# Designing a minibinder for a Nisaea PAS domain protein

How can a helix cover a greasy patch while accommodating the charges around it? This site, on a PAS domain-containing protein from Nisaea, combines hydrophobic helix and strand surfaces with arginines and carboxylates. Burying nonpolar surface is generally favorable, but stripping water from an unpartnered charge is costly.

Target sequence: MTRLHDFIGEAIAYWEGLSDGSGAPQRAAFDPVDIPRLLPYIVFFDVLDGGCDFRFRVIGEKVRSVFFENYTGRTLLSLAHVEPDGPLVRTFRKAVASRAPVREPVEYVGPDSEVVKHDEVVLPFANKAGAVTHLAVIVVLAQRRSGTGRN

Starting binder, 72 residues: MTDEKAKRILDKLIKYVEIAKKDPKLKEIAATLAEFLVNLIEDAEIEDEKKFYEDNPEFREIAKEYGIKPPF

Computed backbone of the complex, before any changes:
């Protein structure tokens, strides 16, 4: 546990490498084959109506395994445990508005009481006009223990 | 995204599915990768998505193998 790979740093570096330095990279530049190590921990969203809501499009296996159900195709605001103006929605809207990564982990809500969110980043992707149309969220999960990751 | 770009993504998907079958580490992400590549194709600005999928039947075979519902 003390030597965890820095998935968040890897994700930000990937995002920065796609950017031309002027803002969020285009959705078309995102290529999941370049980041196989991140794919188990990813949640990919459509941005709806400029950030009014968000639709789950792809959910990595490690994240899917700790959700209540398969959320693919659902919108965030359709989920009973998601507050419309809560920290999750505010964090996503911050990434849309800033067009930059937002690293503000939001508490895990799901069926496994032993799971906690160690870290998280929201990576925005834009269309040619510069409007954010997609978010790639990398979620680093851990087991609830005295900080060592062992029982 | 053009039909040519969408075809390159599909060709890459076929290649990575074959690689993932041979590498135990990649088997875990093969379905997620395939779903991403389908998502990328669906996000492409393809004028006739139904015709694109009809012209590329290998996509249906990959979707069937991984339990992914094709769009048509």
């Amino acid at each position: 546990m003390t030597r965890l790979h820095d998935f968040i740093g890897e994700a930000i570096a990937y995002w920065e490498g796609l950017s031309d330095g002027s803002g969020a990279p285009q959705r078309a530049a995102f290529d999941p084959v370049d980041i196989p190590r991140l794919l188990p921990y990813i949640v990919f969203f459509d941005v709806l109506d400029g950030g009014c809501d968000f639709r789950f499009r792809v959910i990595g296996e490690k994240v899917r395994s700790v959700f209540f159900e398969n959320y693919t195709g659902r919108t965030l605001l359709s989920l009973a445990h998601v507050e419309p103006d809560g920290p999750l929605v505010r964090t996503f809207r911050k990434a849309v508005a800033s067009r930059a990564p937002v690293r503000e982990p939001v508490e895990y809500v799901g069926p496994d009481s032993e799971v906690v969110k160690h870290d998280e980043v929201v990576l925005p992707f834009a269309n040619k006009a510069g409007a954010v149309t997609h978010l790639a969220v990398i979620v680093v999960l851990a087991q609830r223990r005295s900080g060592t990751g062992r029982n | 995204m053009t039909d040519e770009k969408a075809k390159r993504i599909l060709d890459k998907l076929i290649k990575y599915v074959e690689i993932a079958k041979k590498d135990p580490k990649l088997k875990e992400i093969a379905a997620t990768l395939a779903e991403f590549l389908v998502n990328l194709i669906e996000d492409a600005e393809i004028e006739d998505e139904k015709k694109f999928y009809e012209d590329n039947p290998e996509f249906r075979e990959i979707a069937k193998e991984y339990g992914i519902k094709p769009p048509f």

All structures and binding effects described here come from computation, not from experiment. Each variant is compared with the parent, the best design so far. Swaps are always in the binder, and the partners they touch belong to the target.

## 1. A31S, L33M, E35A

In the binder's second helix, Ala31 has no steady contact, Leu33 rests on target Pro32, Val33 and Leu39, and Glu35 touches Val58 while pairing with Arg64. The modelled interaction gets stronger, and this variant becomes the parent.

Ser31 has no steady partner, Met33 keeps leucine's contacts, and Ala35 retains Val58 without the salt bridge. Removing a charge beside hydrophobic surface may help, though no swap is isolated.

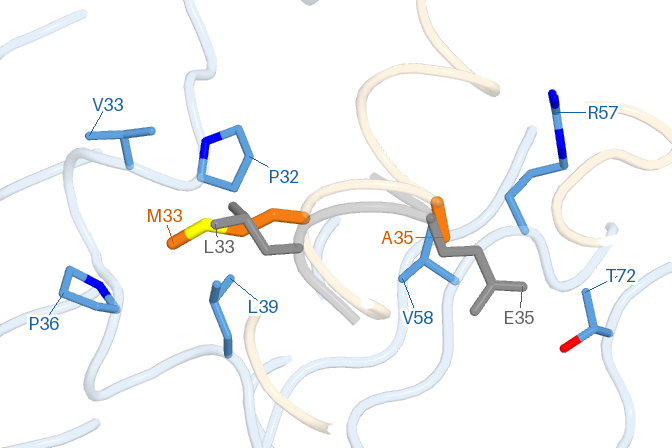
L33M and E35A near target Pro32, Val33, Leu39 and Val58, with old side chains gray, new ones orange and target residues blue. Throughout, dashed lines are the polar contacts of just the one model drawn; the text goes by what most predictions agree on, which may be fewer bonds.

## 2. E28L, F36V, N39R

Binder Glu28 lies against target Glu61, Phe36 covers Phe30, Pro32, Ile42, Phe44 and Val58, and Asn39 hydrogen-bonds to Arg27. The variant scores far below the parent.

Leu28 removes a like-charge pairing, but Val36 no longer reaches Ile42 or Phe44, and Arg39 crowds Arg57. Lost packing and new repulsion probably both contribute.

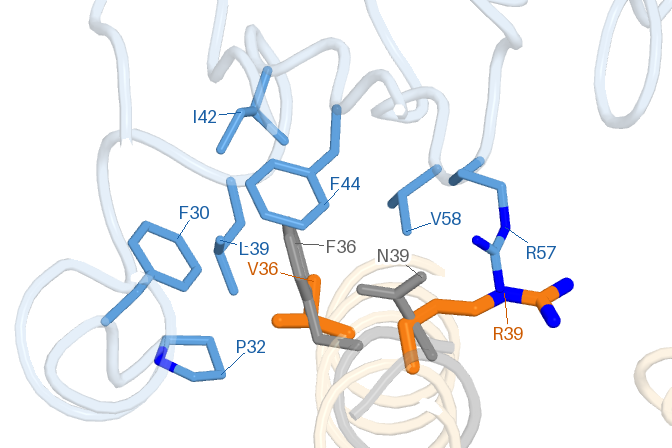
F36V and N39R near target Ile42, Phe44 and Arg57.

## 3. M33F, A35S, E42R

Binder Met33 contacts target Pro32, Val33 and Leu39, Ala35 touches Val58, and Glu42 pairs with Arg57. The predicted effect is negative.

Phe33 and Ser35 keep the same partners. Arg42 finds Asp46 but sits against Arg57, and binder Asn39 loses its hydrogen bond, so the polar edge may be responsible.

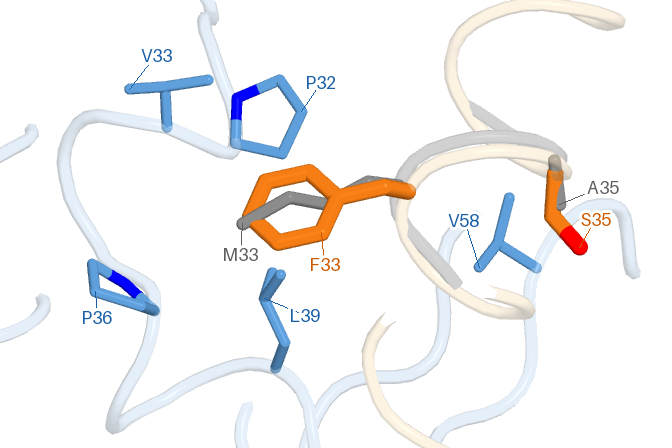
M33F and A35S near target Pro32, Val33, Leu39 and Val58.

## 4. I29V, F36V, D43E

Binder Ile29 touches target Pro40, Phe36 occupies the hydrophobic patch, and Asp43 bonds with Arg57 and His134. This variant is expected to be a much weaker binder.

No reliable binding geometry emerges, leaving no contacts to interpret. Both variants with Val36 fare badly, hinting that valine is too short.

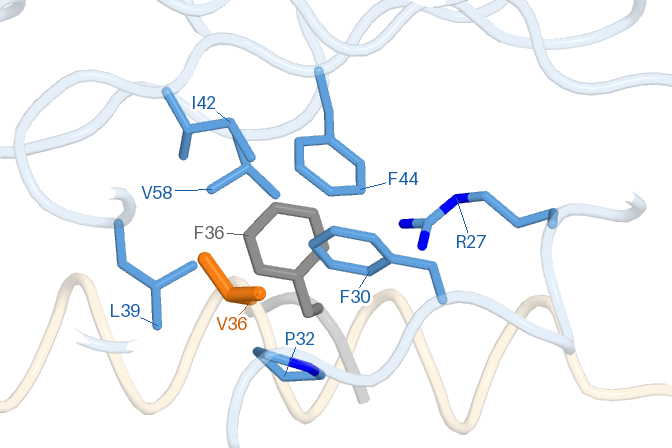
F36V near target Phe30, Ile42, Phe44 and Val58.

## 5. N39Q, L40E, D43A

Binder Asn39 hydrogen-bonds to target Arg27, Leu40 grazes it, and Asp43 pairs with Arg57. The combination is predicted to be neutral, so the parent stays.

The binder shifts. Gln39 and Ala43 give up those polar bonds, while Glu40 gains a salt bridge to Arg27, perhaps compensating.

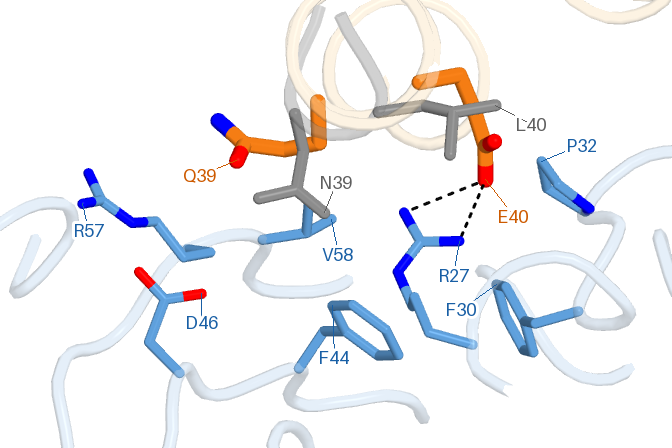
N39Q and L40E near target Arg27, Pro32 and Arg57.

## 6. M33I, E42K, I68F

Binder Met33 lies beside target Val33, Glu42 pairs with Arg57, and Ile68, in a loop, leans on Arg55 and Arg57. The variant scores about level with the parent and is set aside.

Ile33 preserves the packing, Lys42 has no steady partner, and Phe68 keeps Arg57. Binder Lys12 gains a salt bridge to target Asp31, possibly offsetting the one lost.

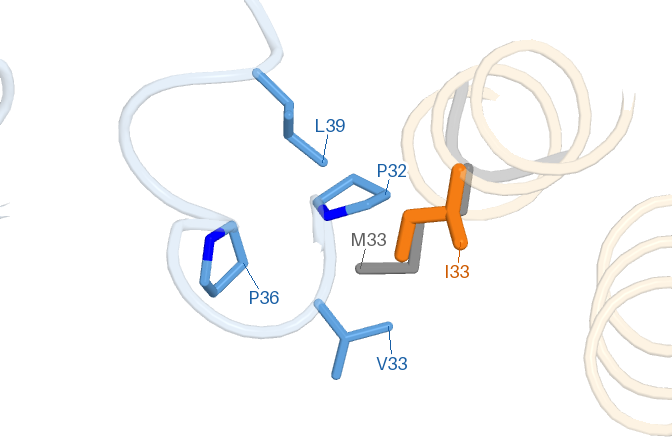
M33I near target Pro32, Val33 and Leu39.

## 7. I29Y, T32V, A35W

Binder Ile29, Thr32 and Ala35 touch target Pro40, Leu39 and Val58, respectively. The modelled interaction gets much weaker.

The complex cannot be placed with confidence. The new aromatic rings may be too bulky, but that is conjecture.

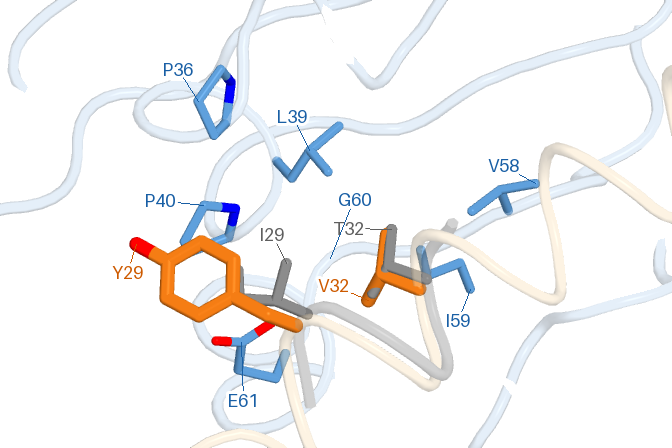
T32V and I29Y near target Leu39 and Pro40.

## 8. N39W, D43W

Binder Asn39 bonds to target Arg27, and Asp43 to Arg57 and His134. These swaps are predicted to be deleterious.

Trp39 spreads across Phe44, Arg57, Val58 and His134, while Trp43 finds no steady contact. The added packing apparently cannot repay the lost polar bonds.

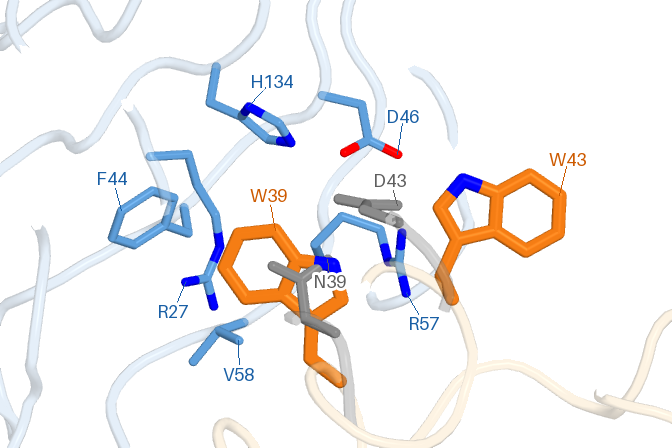
N39W and D43W near target Phe44, Arg57 and His134.

## 9. M33L, D43A

Binder Met33 covers target Pro32, Val33 and Leu39, while Asp43 engages Arg57 and His134. The predicted effect is strongly negative.

No dependable pose results. Ala43 was tolerated in variant 5, perhaps because Glu40 supplied another carboxylate, which is absent here.

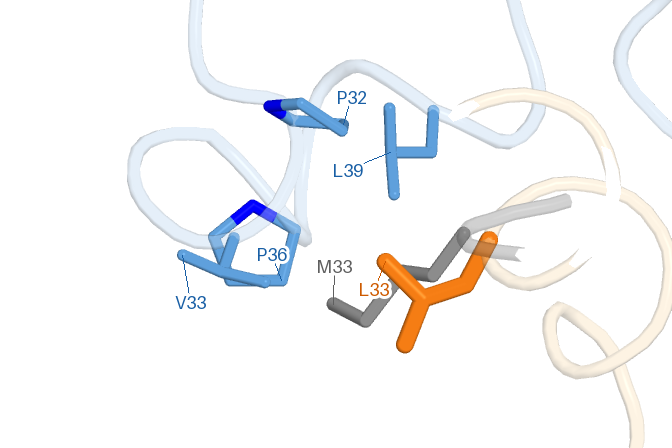
M33L near target Pro32, Val33 and Leu39.

## 10. M33F, A35F, E42L

Binder Met33 and Ala35 meet the target's hydrophobic surface, and Glu42 pairs with Arg57. A weaker binder is expected.

Phe33 adds target Pro36, Phe35 still touches Val58, and Leu42 only brushes Arg57. The salt bridge and binder Asn39's hydrogen bond both disappear, which may outweigh the extra packing.

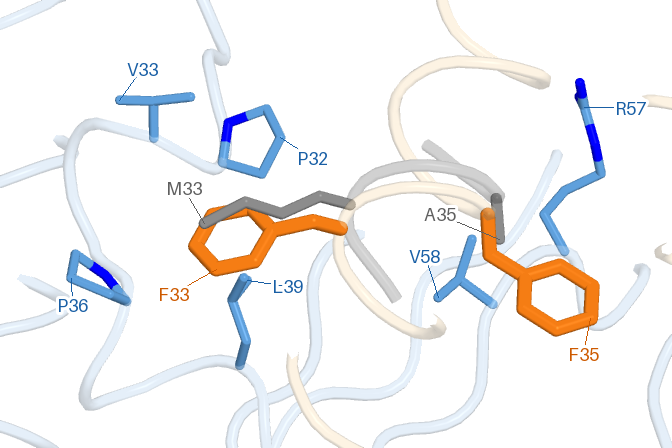
M33F and A35F near target Val33, Pro36 and Val58.

## 11. E28D, N39E

Binder Glu28 sits against target Glu61, and Asn39 touches Arg57 while hydrogen-bonding to Arg27. The variant scores far above the parent and replaces it.

Asp28 remains near Glu61 but gains Pro40 and a salt bridge to Lys62. Glu39 pairs with Arg27 and touches Phe44, despite nearby Asp46. Better charge matching at either position is a plausible reason.

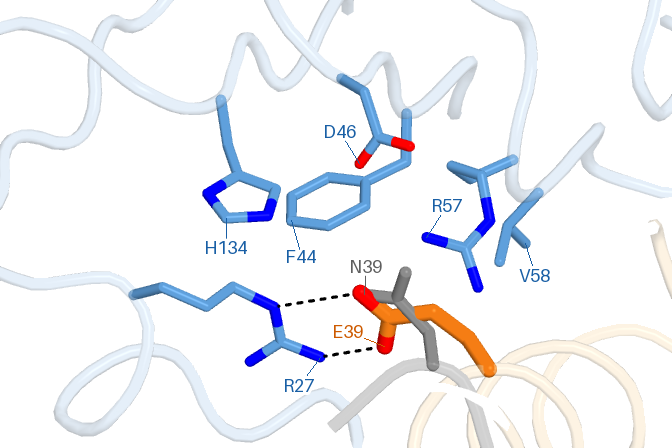
N39E near target Arg27, Phe44, Asp46 and Arg57.

## 12. D28E, E39F, E65V

Binder Asp28 pairs with target Lys62, Glu39 with Arg27, and Glu65, in the fourth helix, with Arg64. The modelled interaction weakens.

Glu28 keeps its bridge, Phe39 trades its charge pair for broader packing, and Val65 loses steady contact. Binder Asp43 switches from Arg57 to Arg27. The lost salt bridges likely matter.

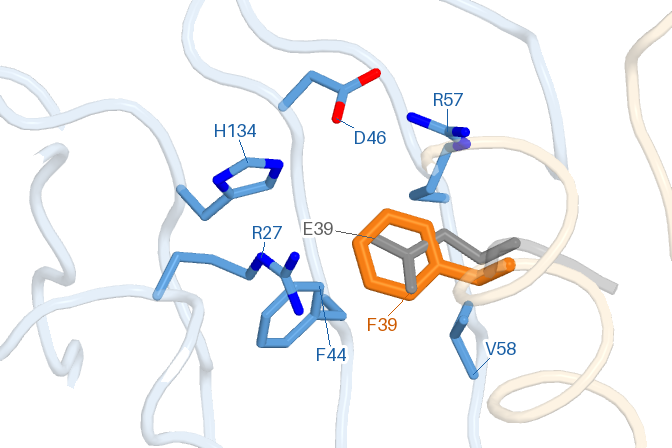
E39F near target Arg27, Phe44, Val58 and His134.

## 13. F36W, E42K

Binder Phe36 fills the patch around target Ile42 and Phe44, and Glu42 pairs with Arg57. This pair of swaps is predicted to be highly deleterious.

Trp36 gains no new partners, and Lys42 reaches Asp46 but approaches Arg57. Binder Glu39 and Asp43 exchange arginines. Lys42 was tolerated in variant 6, so tryptophan's bulk is suspect, though the parents differ.

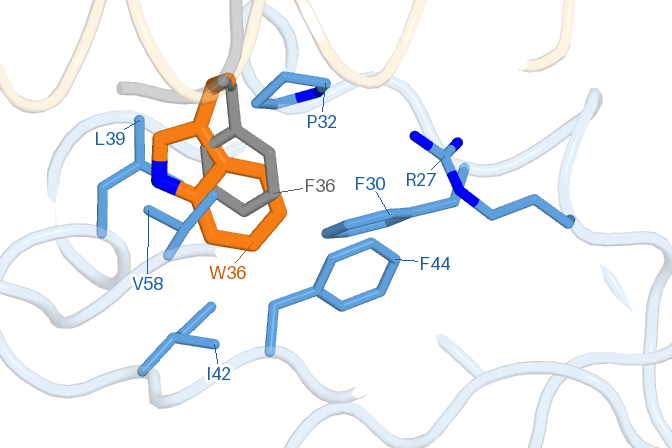
F36W near target Phe30, Ile42 and Phe44.

## 14. S31A, M33L, D43A

Binder Ser31 grazes target Glu61, Met33 touches Pro32, Val33 and Leu39, and Asp43 pairs with Arg57. The variant scores below the parent.

Ala31 has no steady contact, Leu33 loses Val33, and Ala43 forfeits the salt bridge. Either of the last two changes could explain the decline.

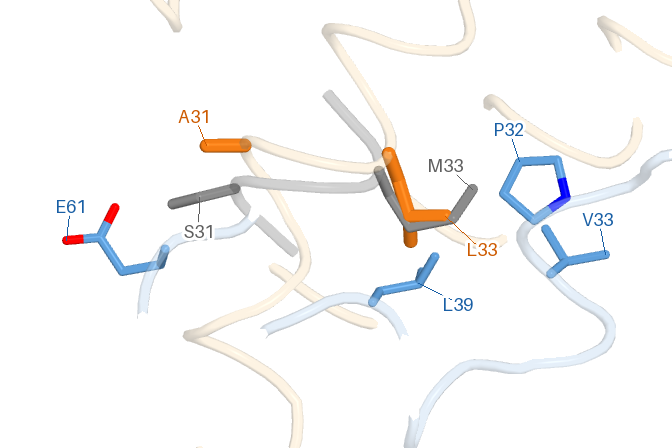
M33L and S31A near target Val33, Leu39 and Glu61.

## 15. I29V, F36L, E39A

Binder Ile29 rests on target Pro36 and Pro40, Phe36 covers the hydrophobic patch, and Glu39 pairs with Arg27 near Asp46. The predicted effect is positive, making this the new parent.

Val29 makes only glancing contacts, but Leu36 still reaches Ile42 and Phe44. Ala39 hydrogen-bonds to Arg27 through its backbone, and binder Asp43 now bridges both Arg27 and Arg57. Smaller side chains may seat this end of the helix better, even though binder Asp28 loses Lys62.

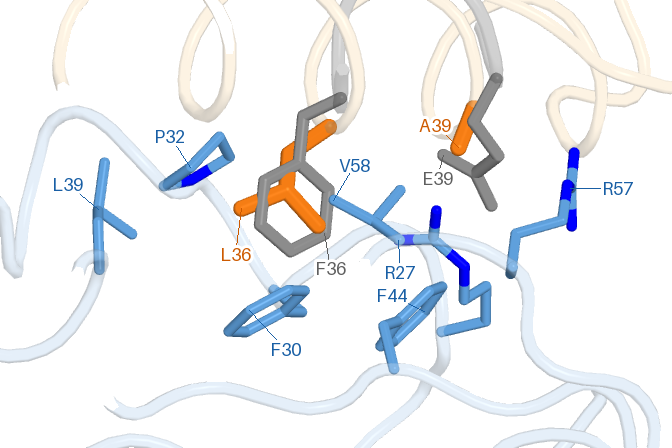
F36L and E39A near target Arg27, Phe44 and Val58.

## 16. L36F, D43Y, K69V

Binder Leu36 occupies the patch, Asp43 links target Arg27, Arg57 and His134, and the loop residue Lys69 lies against Arg57. Predicted binding becomes much weaker.

Phe36 regains Phe30 and Leu39, Tyr43 hydrogen-bonds to Asp46, and Val69 loses contact. Since phenylalanine served earlier parents, losing Asp43's salt bridges seems the likelier cause.

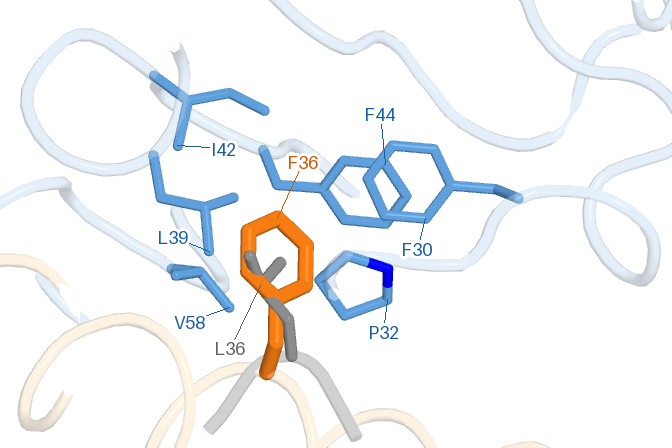
L36F near target Phe30, Leu39 and Phe44.

## 17. L36E, A39S

Binder Leu36 touches target Pro32, Ile42, Phe44 and Val58, while Ala39's backbone bonds to Arg27. The variant falls far below the parent in the prediction.

Ser39 also hydrogen-bonds to Arg27, but Glu36 loses Ile42 and places a carboxylate among nonpolar groups, probably at a high desolvation cost.

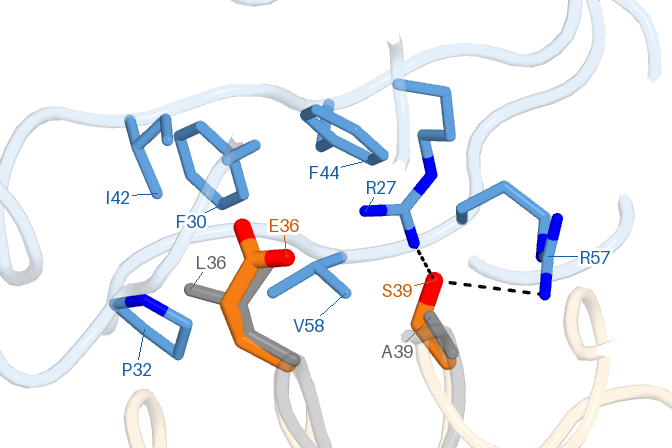
L36E and A39S near target Arg27, Ile42 and Phe44.

## 18. L36Y, L37M, E42Y

Binder Leu36 sits in the patch, Leu37 touches target Pro32, and Glu42 pairs with Arg57. The modelled interaction is greatly weakened.

Tyr36 gains Phe30 but loses Ile42, Met37 has no steady contact, and Tyr42 merely skims Arg57. A hydroxyl in the patch and the missing salt bridge may both cost.

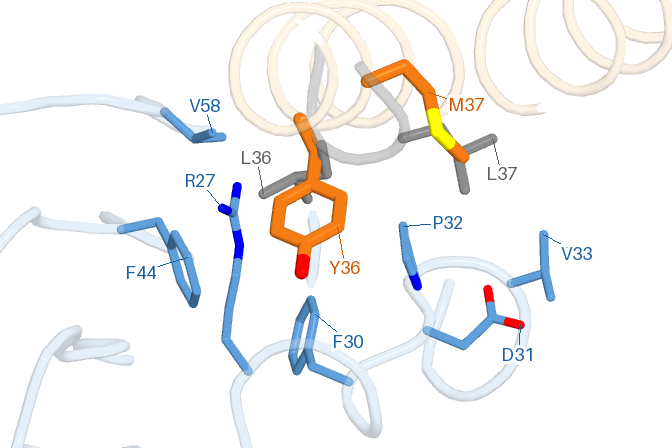
L36Y and L37M near target Phe30, Pro32 and Phe44.

## What the target wants

Variant 15 is the best design, with a confidently modelled interface and far stronger predicted binding than the start. It carries E28D, I29V, A31S, L33M, E35A, F36L and N39A.

Final binder: MTDEKAKRILDKLIKYVEIAKKDPKLKDVASTMAALLVALIEDAEIEDEKKFYEDNPEFREIAKEYGIKPPF

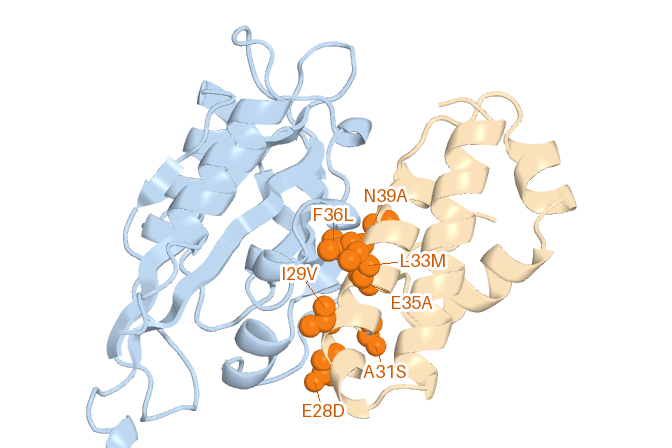
The final complex, with the target pale blue, the binder pale orange and side chains that differ from the start as orange spheres.

The predictions favor a hydrophobic center on the binder's second helix: leucine or phenylalanine at 36 against target Ile42, Phe44 and Val58, methionine or perhaps isoleucine at 33 against Pro32, Val33 and Leu39, and a small alanine at 35. Binder Thr32, Leu37 and Ile68 add packing, and Lys12 pairs with target Asp31.

At the edge, they favor carboxylates facing target Arg27 and Arg57, supplied by binder Glu42 and Asp43. Binder position 39 suits alanine or glutamate, depending on its neighbors.

They disfavor valine, tryptophan, tyrosine or glutamate at binder position 36, aromatic rings at 39 or 43, and arginines facing target Arg57. Because the swaps come in groups, these preferences remain inferences.